Engineer: The target is a surface-adhesin protein E-like domain-containing protein from Betaproteobacteria: MPTNAPNVVYAIDFDSLERQGDVVRFRDKLTYRVPDRTDSASGRLIKEKHMRRVMQCDRHMQGLLSGALYSDDGHMIEQVSFNAEQLVMSAIPAGSLAEFELNLVCSQPAKATPSANSAQP

The starting nanobody, numbered sequentially along its chain, is: EVQLQASGGGLVQAGGSLRLSCAASGSNVRIGHAAWYRQSPGKERELVAKSVNGIKTYADSVKGRFTISNDAAKNTVDLQMNSLKPEDTAVYYCNALLVWREGGYVFMQDVWGQGTQVTVSS

Structure prediction before any mutation:
Amino acid sequence: MPTNAPNVVYAIDFDSLERQGDVVRFRDKLTYRVPDRTDSASGRLIKEKHMRRVMQCDRHMQGLLSGALYSDDGHMIEQVSFNAEQLVMSAIPAGSLAEFELNLVCSQPAKATPSANSAQP
Amino acid sequence: EVQLQASGGGLVQAGGSLRLSCAASGSNVRIGHAAWYRQSPGKERELVAKSVNGIKTYADSVKGRFTISNDAAKNTVDLQMNSLKPEDTAVYYCNALLVWREGGYVFMQDVWGQGTQVTVSS
């Protein structure tokens, strides 16, 4: 591809990272710098896709917990969330963007989970 | 704005060497993973070399002759091309995932540099 800058920018919200053992959960988003796709139902330009993901650091697996589409004026076009029976975990291919994201999010220390009694003052 | 700039092409005799360089620029940007491709007239673009998480992969036609490397100090990804053949004549393109931090986010963008011509004479 001879183009200098593809239309898509990815971002991981590092403040959203939550890790328990091998599992990390976080939010990320995809932004179209120049939106050119429309949502067929609403006719609105799709500007951003916001996602909440889960990854298994040692197993190199990922799943989508939820996703939302937003227009360039900030309106939510569509939202989907998946419960435990609907969640599909899939392998992260070597050399993929998802593998790069895995390495980034999995390099973070696991957050300690308070015991059930530690919340008492 | 993040950008890639390829350089180092030129005319060289068969058996000679060239070093291509692909420089990333932008505020606090680094190179994540990177690749070099080439395209000859009338042919489809082909992968020449890539570097992902320290793993280097080469096209069969260049193995043993070409080496991809990263230089974090110069913020470049380079392609050392030795024992050049007329068949290596092509426009060479670099591609990289550029990574930067802003406002609590880590941003990533897959970017292509402009081509640099390599011509190998017999």

Analyst: All structures and binding outcomes here are computed, with no measurements behind them.

Engineer: Take V106L in the binder's CDR3. The valine makes a backbone hydrogen bond with target I12 and rests against F14. What does leucine do?

Analyst: The variant is predicted to bind worse, so the starting design remains the parent. Leucine keeps both interactions and also reaches target L104. The contacts don't explain the decline, though valine's branching near the backbone may better suit a strand-like pairing.

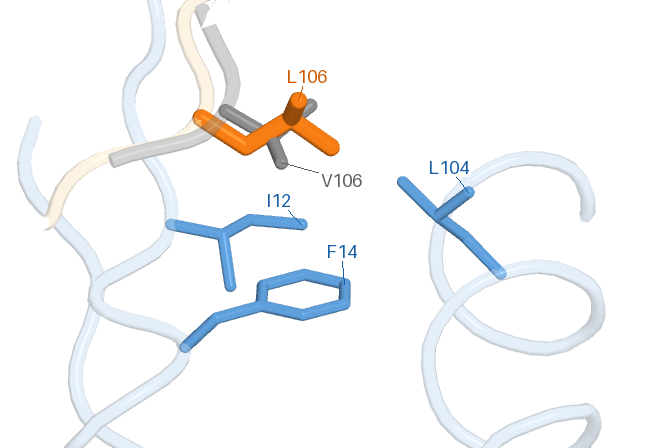
V106L beside target I12, F14 and L104, with the old side chain gray, the new one orange and target residues blue. In every panel, a dashed line is a polar contact in that particular model; the text goes by what most predictions agree on, which may be fewer bonds.

Engineer: The binder's L97, also in CDR3, lies against the target's own L97 and F100. What about L97D?

Analyst: Predicted affinity falls sharply, and the variant has no reliable docked position. Those two helix residues form a nonpolar surface, where a charged aspartate would probably shed water without finding a partner.

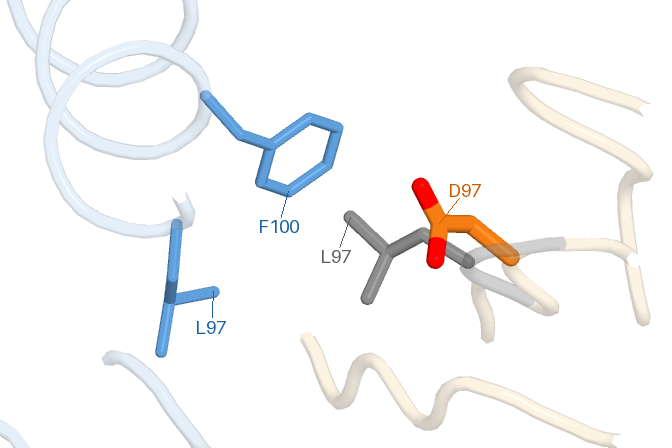
Binder L97D with target L97 and F100.

Engineer: In CDR1, G32 only grazes target F100. How does G32L fare?

Analyst: It comes out far behind in the prediction. Leucine does meet F100, but the hydrogen bond from binder N53 to target N103 disappears. The added bulk may displace the neighboring CDR2, or the loop may need glycine's flexibility.

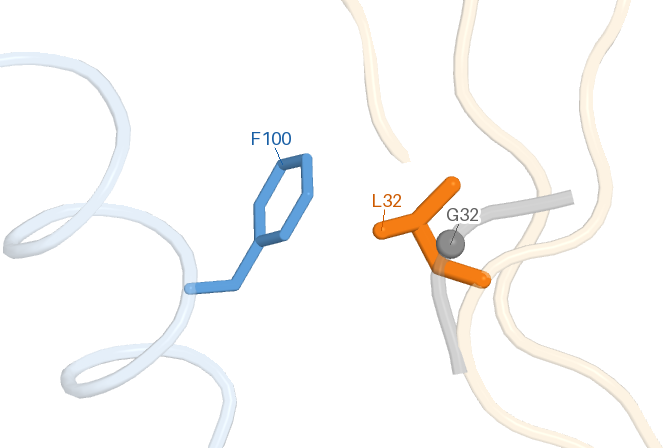
G32L next to target F100.

Engineer: And Y105E? That CDR3 tyrosine covers target A11, I12, D13 and K29.

Analyst: The edit is predicted to be severely damaging, leaving the binder's placement uncertain. Glutamate might seem a match for K29, but it likely gives up the ring's broad packing and brings a negative charge close to D13.

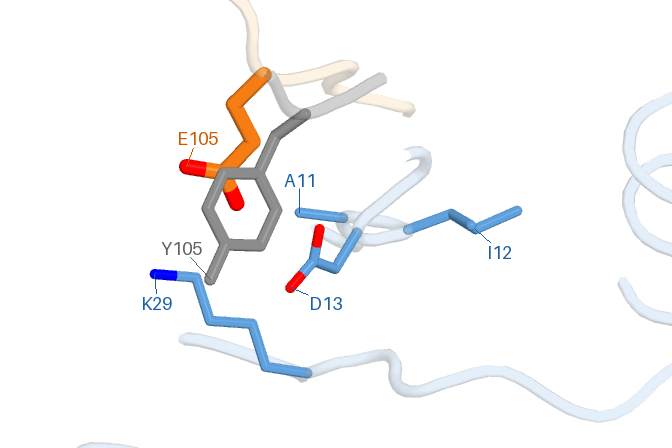
Y105E overlaid on the parent's pose, with target A11, I12, D13 and K29.

Engineer: R101 in CDR3 makes only glancing contact with target F14. What happens with R101L?

Analyst: Predicted binding is much worse, and no convincing pose emerges. So faint a contact doesn't account for that. The arginine might support the loop's shape or supply useful charge.

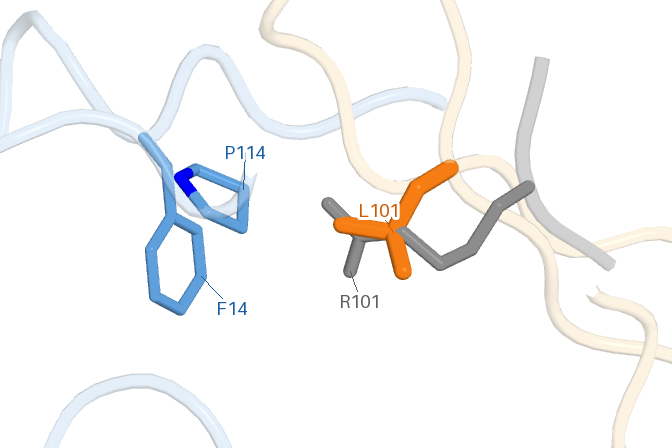
R101L with target F14 and P114.

Engineer: Back at binder V106, with its backbone bond to target I12 and its contact with F14, what does V106P do?

Analyst: Predicted affinity drops steeply, and the complex can't be modelled with confidence. Proline has no backbone NH to donate and restricts the chain's angles, so it probably disrupts the pairing with the target's strand.

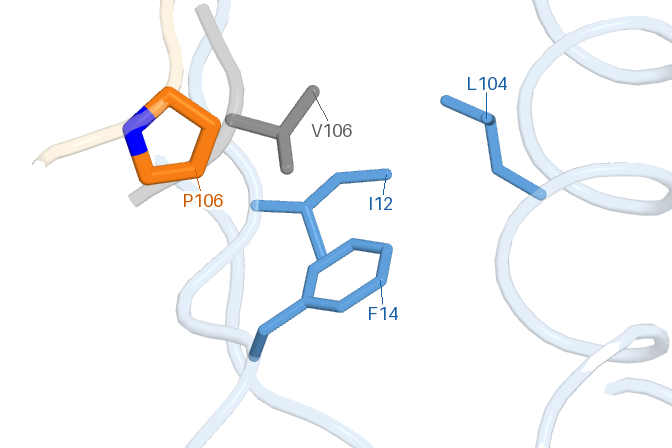
V106P superimposed on the parent's pose, with target I12, F14 and L104.

Engineer: M108 in CDR3 forms a backbone hydrogen bond with target Y10 and touches Y10, I12, F100, E101 and L104. How about M108I?

Analyst: That is predicted to bind better, and it becomes the parent. Isoleucine keeps the backbone bond and sits against target L97, F100 and L104, giving up the packing with Y10, I12 and E101. A stiffer, branched side chain may steady the strand while still reaching the nonpolar helix face.

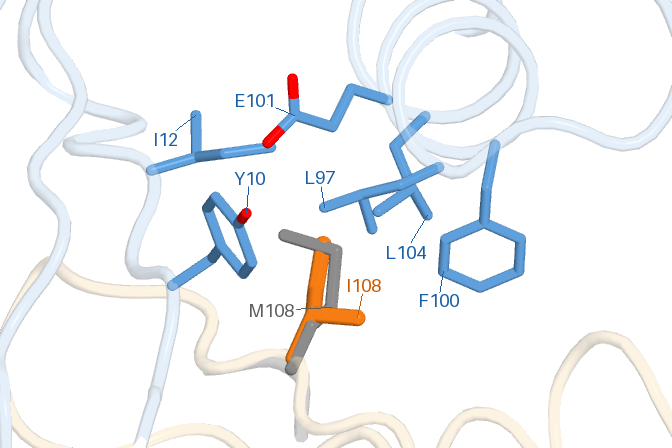
M108I among target Y10, I12, L97, F100, E101 and L104.

Engineer: On this new parent, what about L97I, where the binder's leucine meets target L97 and F100?

Analyst: It comes out behind in the prediction. Isoleucine touches the same pair, and binder I108 trades target L104 for E101. Hydrogen bonds are lost from binder N53 to target N103 and from binder G104 to the target's F14 backbone. The altered branching seems to shift the fit, suggesting that shape matters here as well as hydrophobicity.

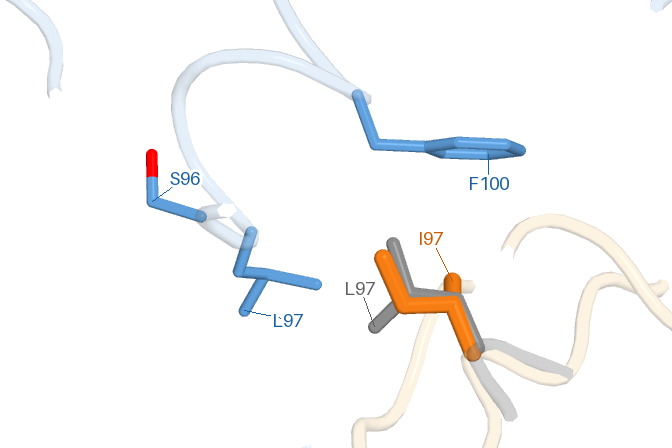
Binder L97I with target S96, L97 and F100.

Engineer: D110 in CDR3 just brushes target P6. What comes of D110F?

Analyst: Predicted affinity falls. The ring merely skims target P6 and L97, while binder Q109 loses its hydrogen bond to the P6 backbone. It apparently gains too little packing to repay disturbing its neighbor.

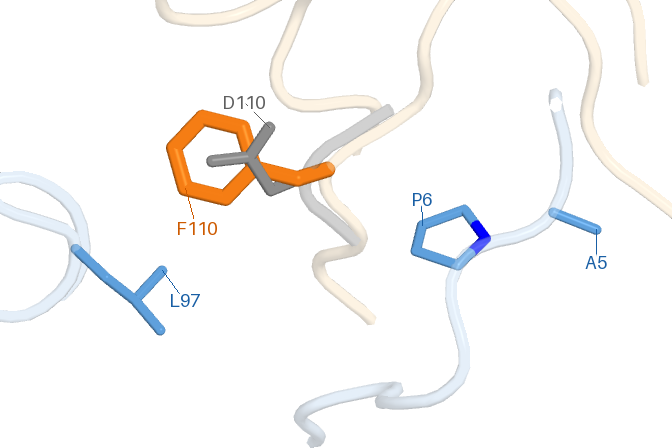
D110F near target A5, P6 and L97.

Engineer: With I108 in place, how does Y105E behave? It again replaces the ring that covers target A11, I12, D13 and K29.

Analyst: The variant is predicted to bind far worse than the parent. This time there is a pose, in which glutamate retains only the I12 contact and forms no salt bridge with K29. That supports the idea that this spot needs a broad side chain.

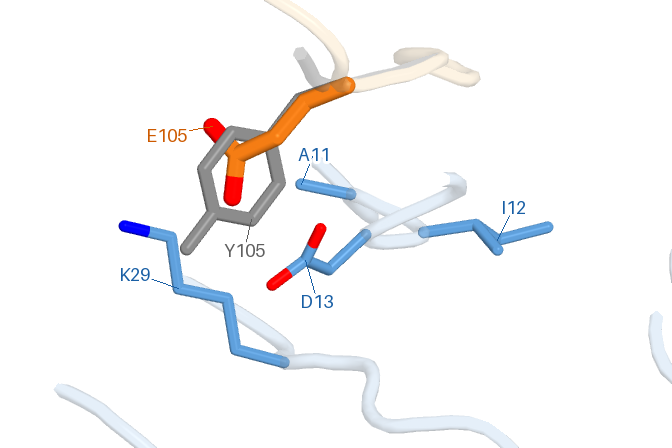
Y105E in the M108I background, with target A11, I12, D13 and K29.

Engineer: F107 in CDR3 lies over target V9 and A11. What is the effect of F107M?

Analyst: It is predicted to be tolerated, with little change either way, so the parent keeps phenylalanine. Methionine holds on to A11 but lets go of V9. Another sizable nonpolar side chain seems enough here.

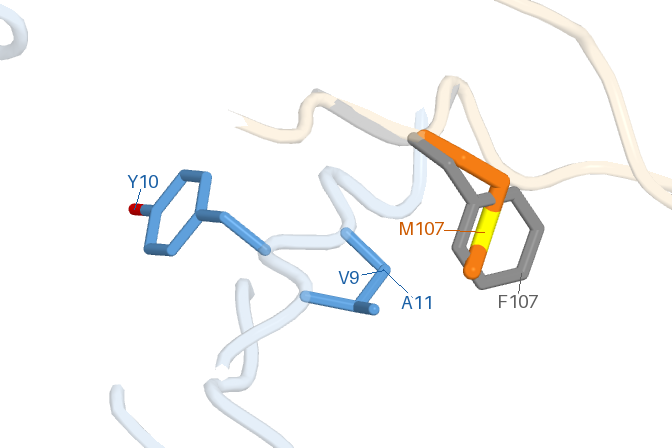
F107M beside target V9, Y10 and A11.

Engineer: And F107D, replacing that same ring over target V9 and A11?

Analyst: The prediction puts it far behind. The binder adopts a different pose, with aspartate forming a salt bridge to target K49. A short, charged group probably cannot cover the original nonpolar patch, and the new ion pair doesn't compensate.

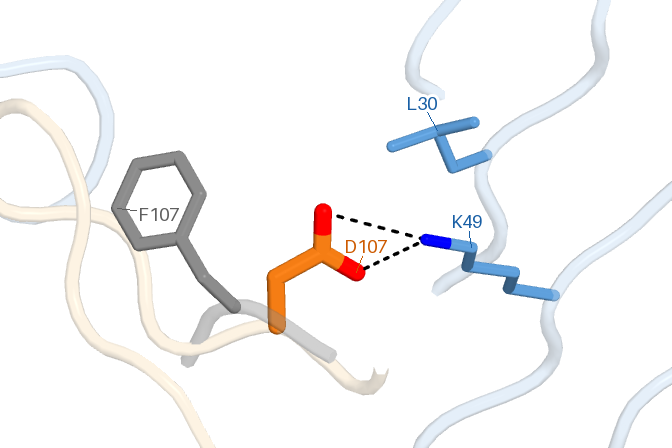
F107D with target L30 and K49, the parent overlaid on the variant's pose.

Engineer: What does L97Q do to the binder leucine that contacts target L97 and F100?

Analyst: Predicted affinity falls a long way. Glutamine still touches F100 but loses target L97. Taken with aspartate and isoleucine, this suggests that polarity is very costly here, and that even a nonpolar replacement has to match leucine's shape.

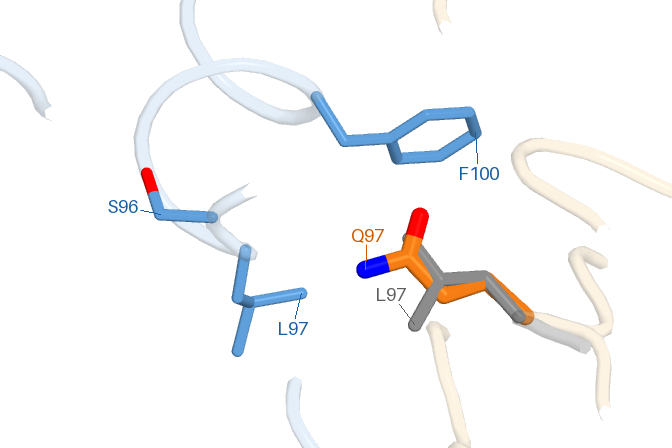
Binder L97Q alongside target S96, L97 and F100.

Engineer: H33 in CDR1 leans on target F100. How does H33N turn out?

Analyst: It is predicted to be advantageous and joins M108I in the parent. Asparagine maintains the F100 contact, and framework residue W112 of the binder now meets target P2. The smaller side chain may let the binder settle differently, though the contacts don't establish why it helps.

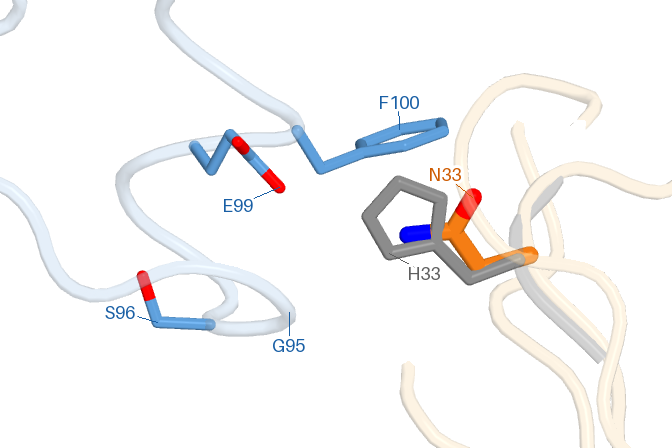
H33N with target G95, S96, E99 and F100.

Engineer: G104 in CDR3 has a backbone hydrogen bond with target F14. What about G104R?

Analyst: Predicted affinity rises, and the edit is carried forward. Arginine preserves that bond, lies against target D13 and D15, and makes a salt bridge with D13, although binder Y105 loses its contact with I12. A positive charge beside two aspartates is the likely benefit.

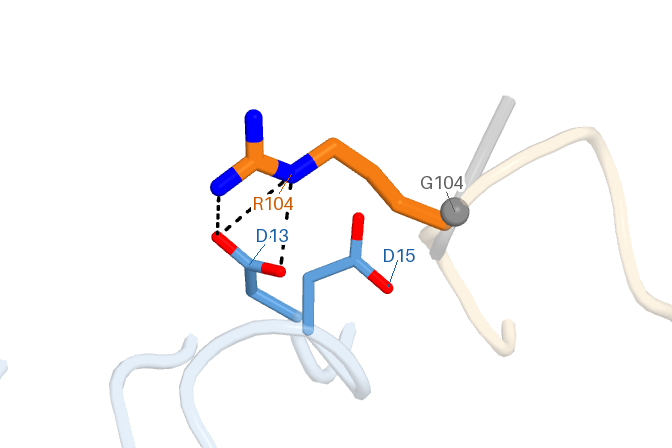
G104R beside target D13 and D15.

Engineer: Which design is best overall?

Analyst: It is H33N/G104R/M108I, which has a confidently modelled interface and is predicted to bind far better than the start: EVQLQASGGGLVQAGGSLRLSCAASGSNVRIGNAAWYRQSPGKERELVAKSVNGIKTYADSVKGRFTISNDAAKNTVDLQMNSLKPEDTAVYYCNALLVWREGRYVFIQDVWGQGTQVTVSS

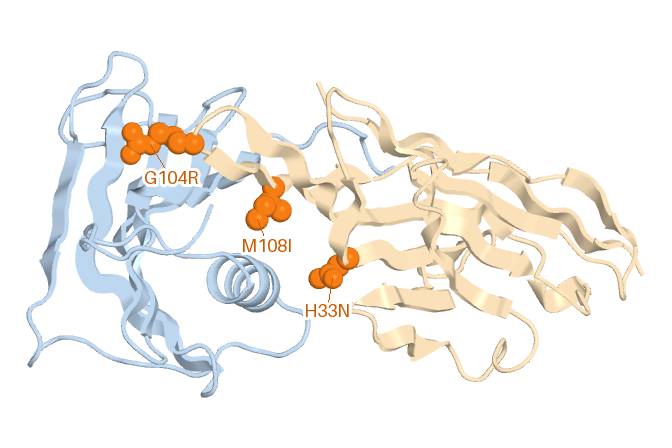
The whole final complex, with the target pale blue, the binder pale orange and side chains that differ from the start as orange spheres.

Engineer: What does this target want from a binder?

Analyst: The predictions favor a CDR3 that runs along the target's strand, with binder positions 104, 106 and 108 making backbone hydrogen bonds to target F14, I12 and Y10. Branched nonpolar side chains suit this stretch, valine at 106 and isoleucine at 108. Between them, 105 does well with its broad tyrosine, and 107 with phenylalanine or methionine. Arginine at 104 complements the target's acidic D13 and D15.

The other main surface is the target helix around F100, which binder L97, V99, I108 and N33 all contact. Leucine is favored at 97, and asparagine over histidine at 33. Hydrogen bonds from binder N53 to target E99 and N103, and from binder Q109 to target P6, look worth preserving.

The predictions argue against acidic residues at binder 97, 105 and 107, glutamine or isoleucine at 97, and proline or leucine at 106. They also disfavor large nonpolar replacements for G32, R101 and D110, even though those residues hardly touch the target.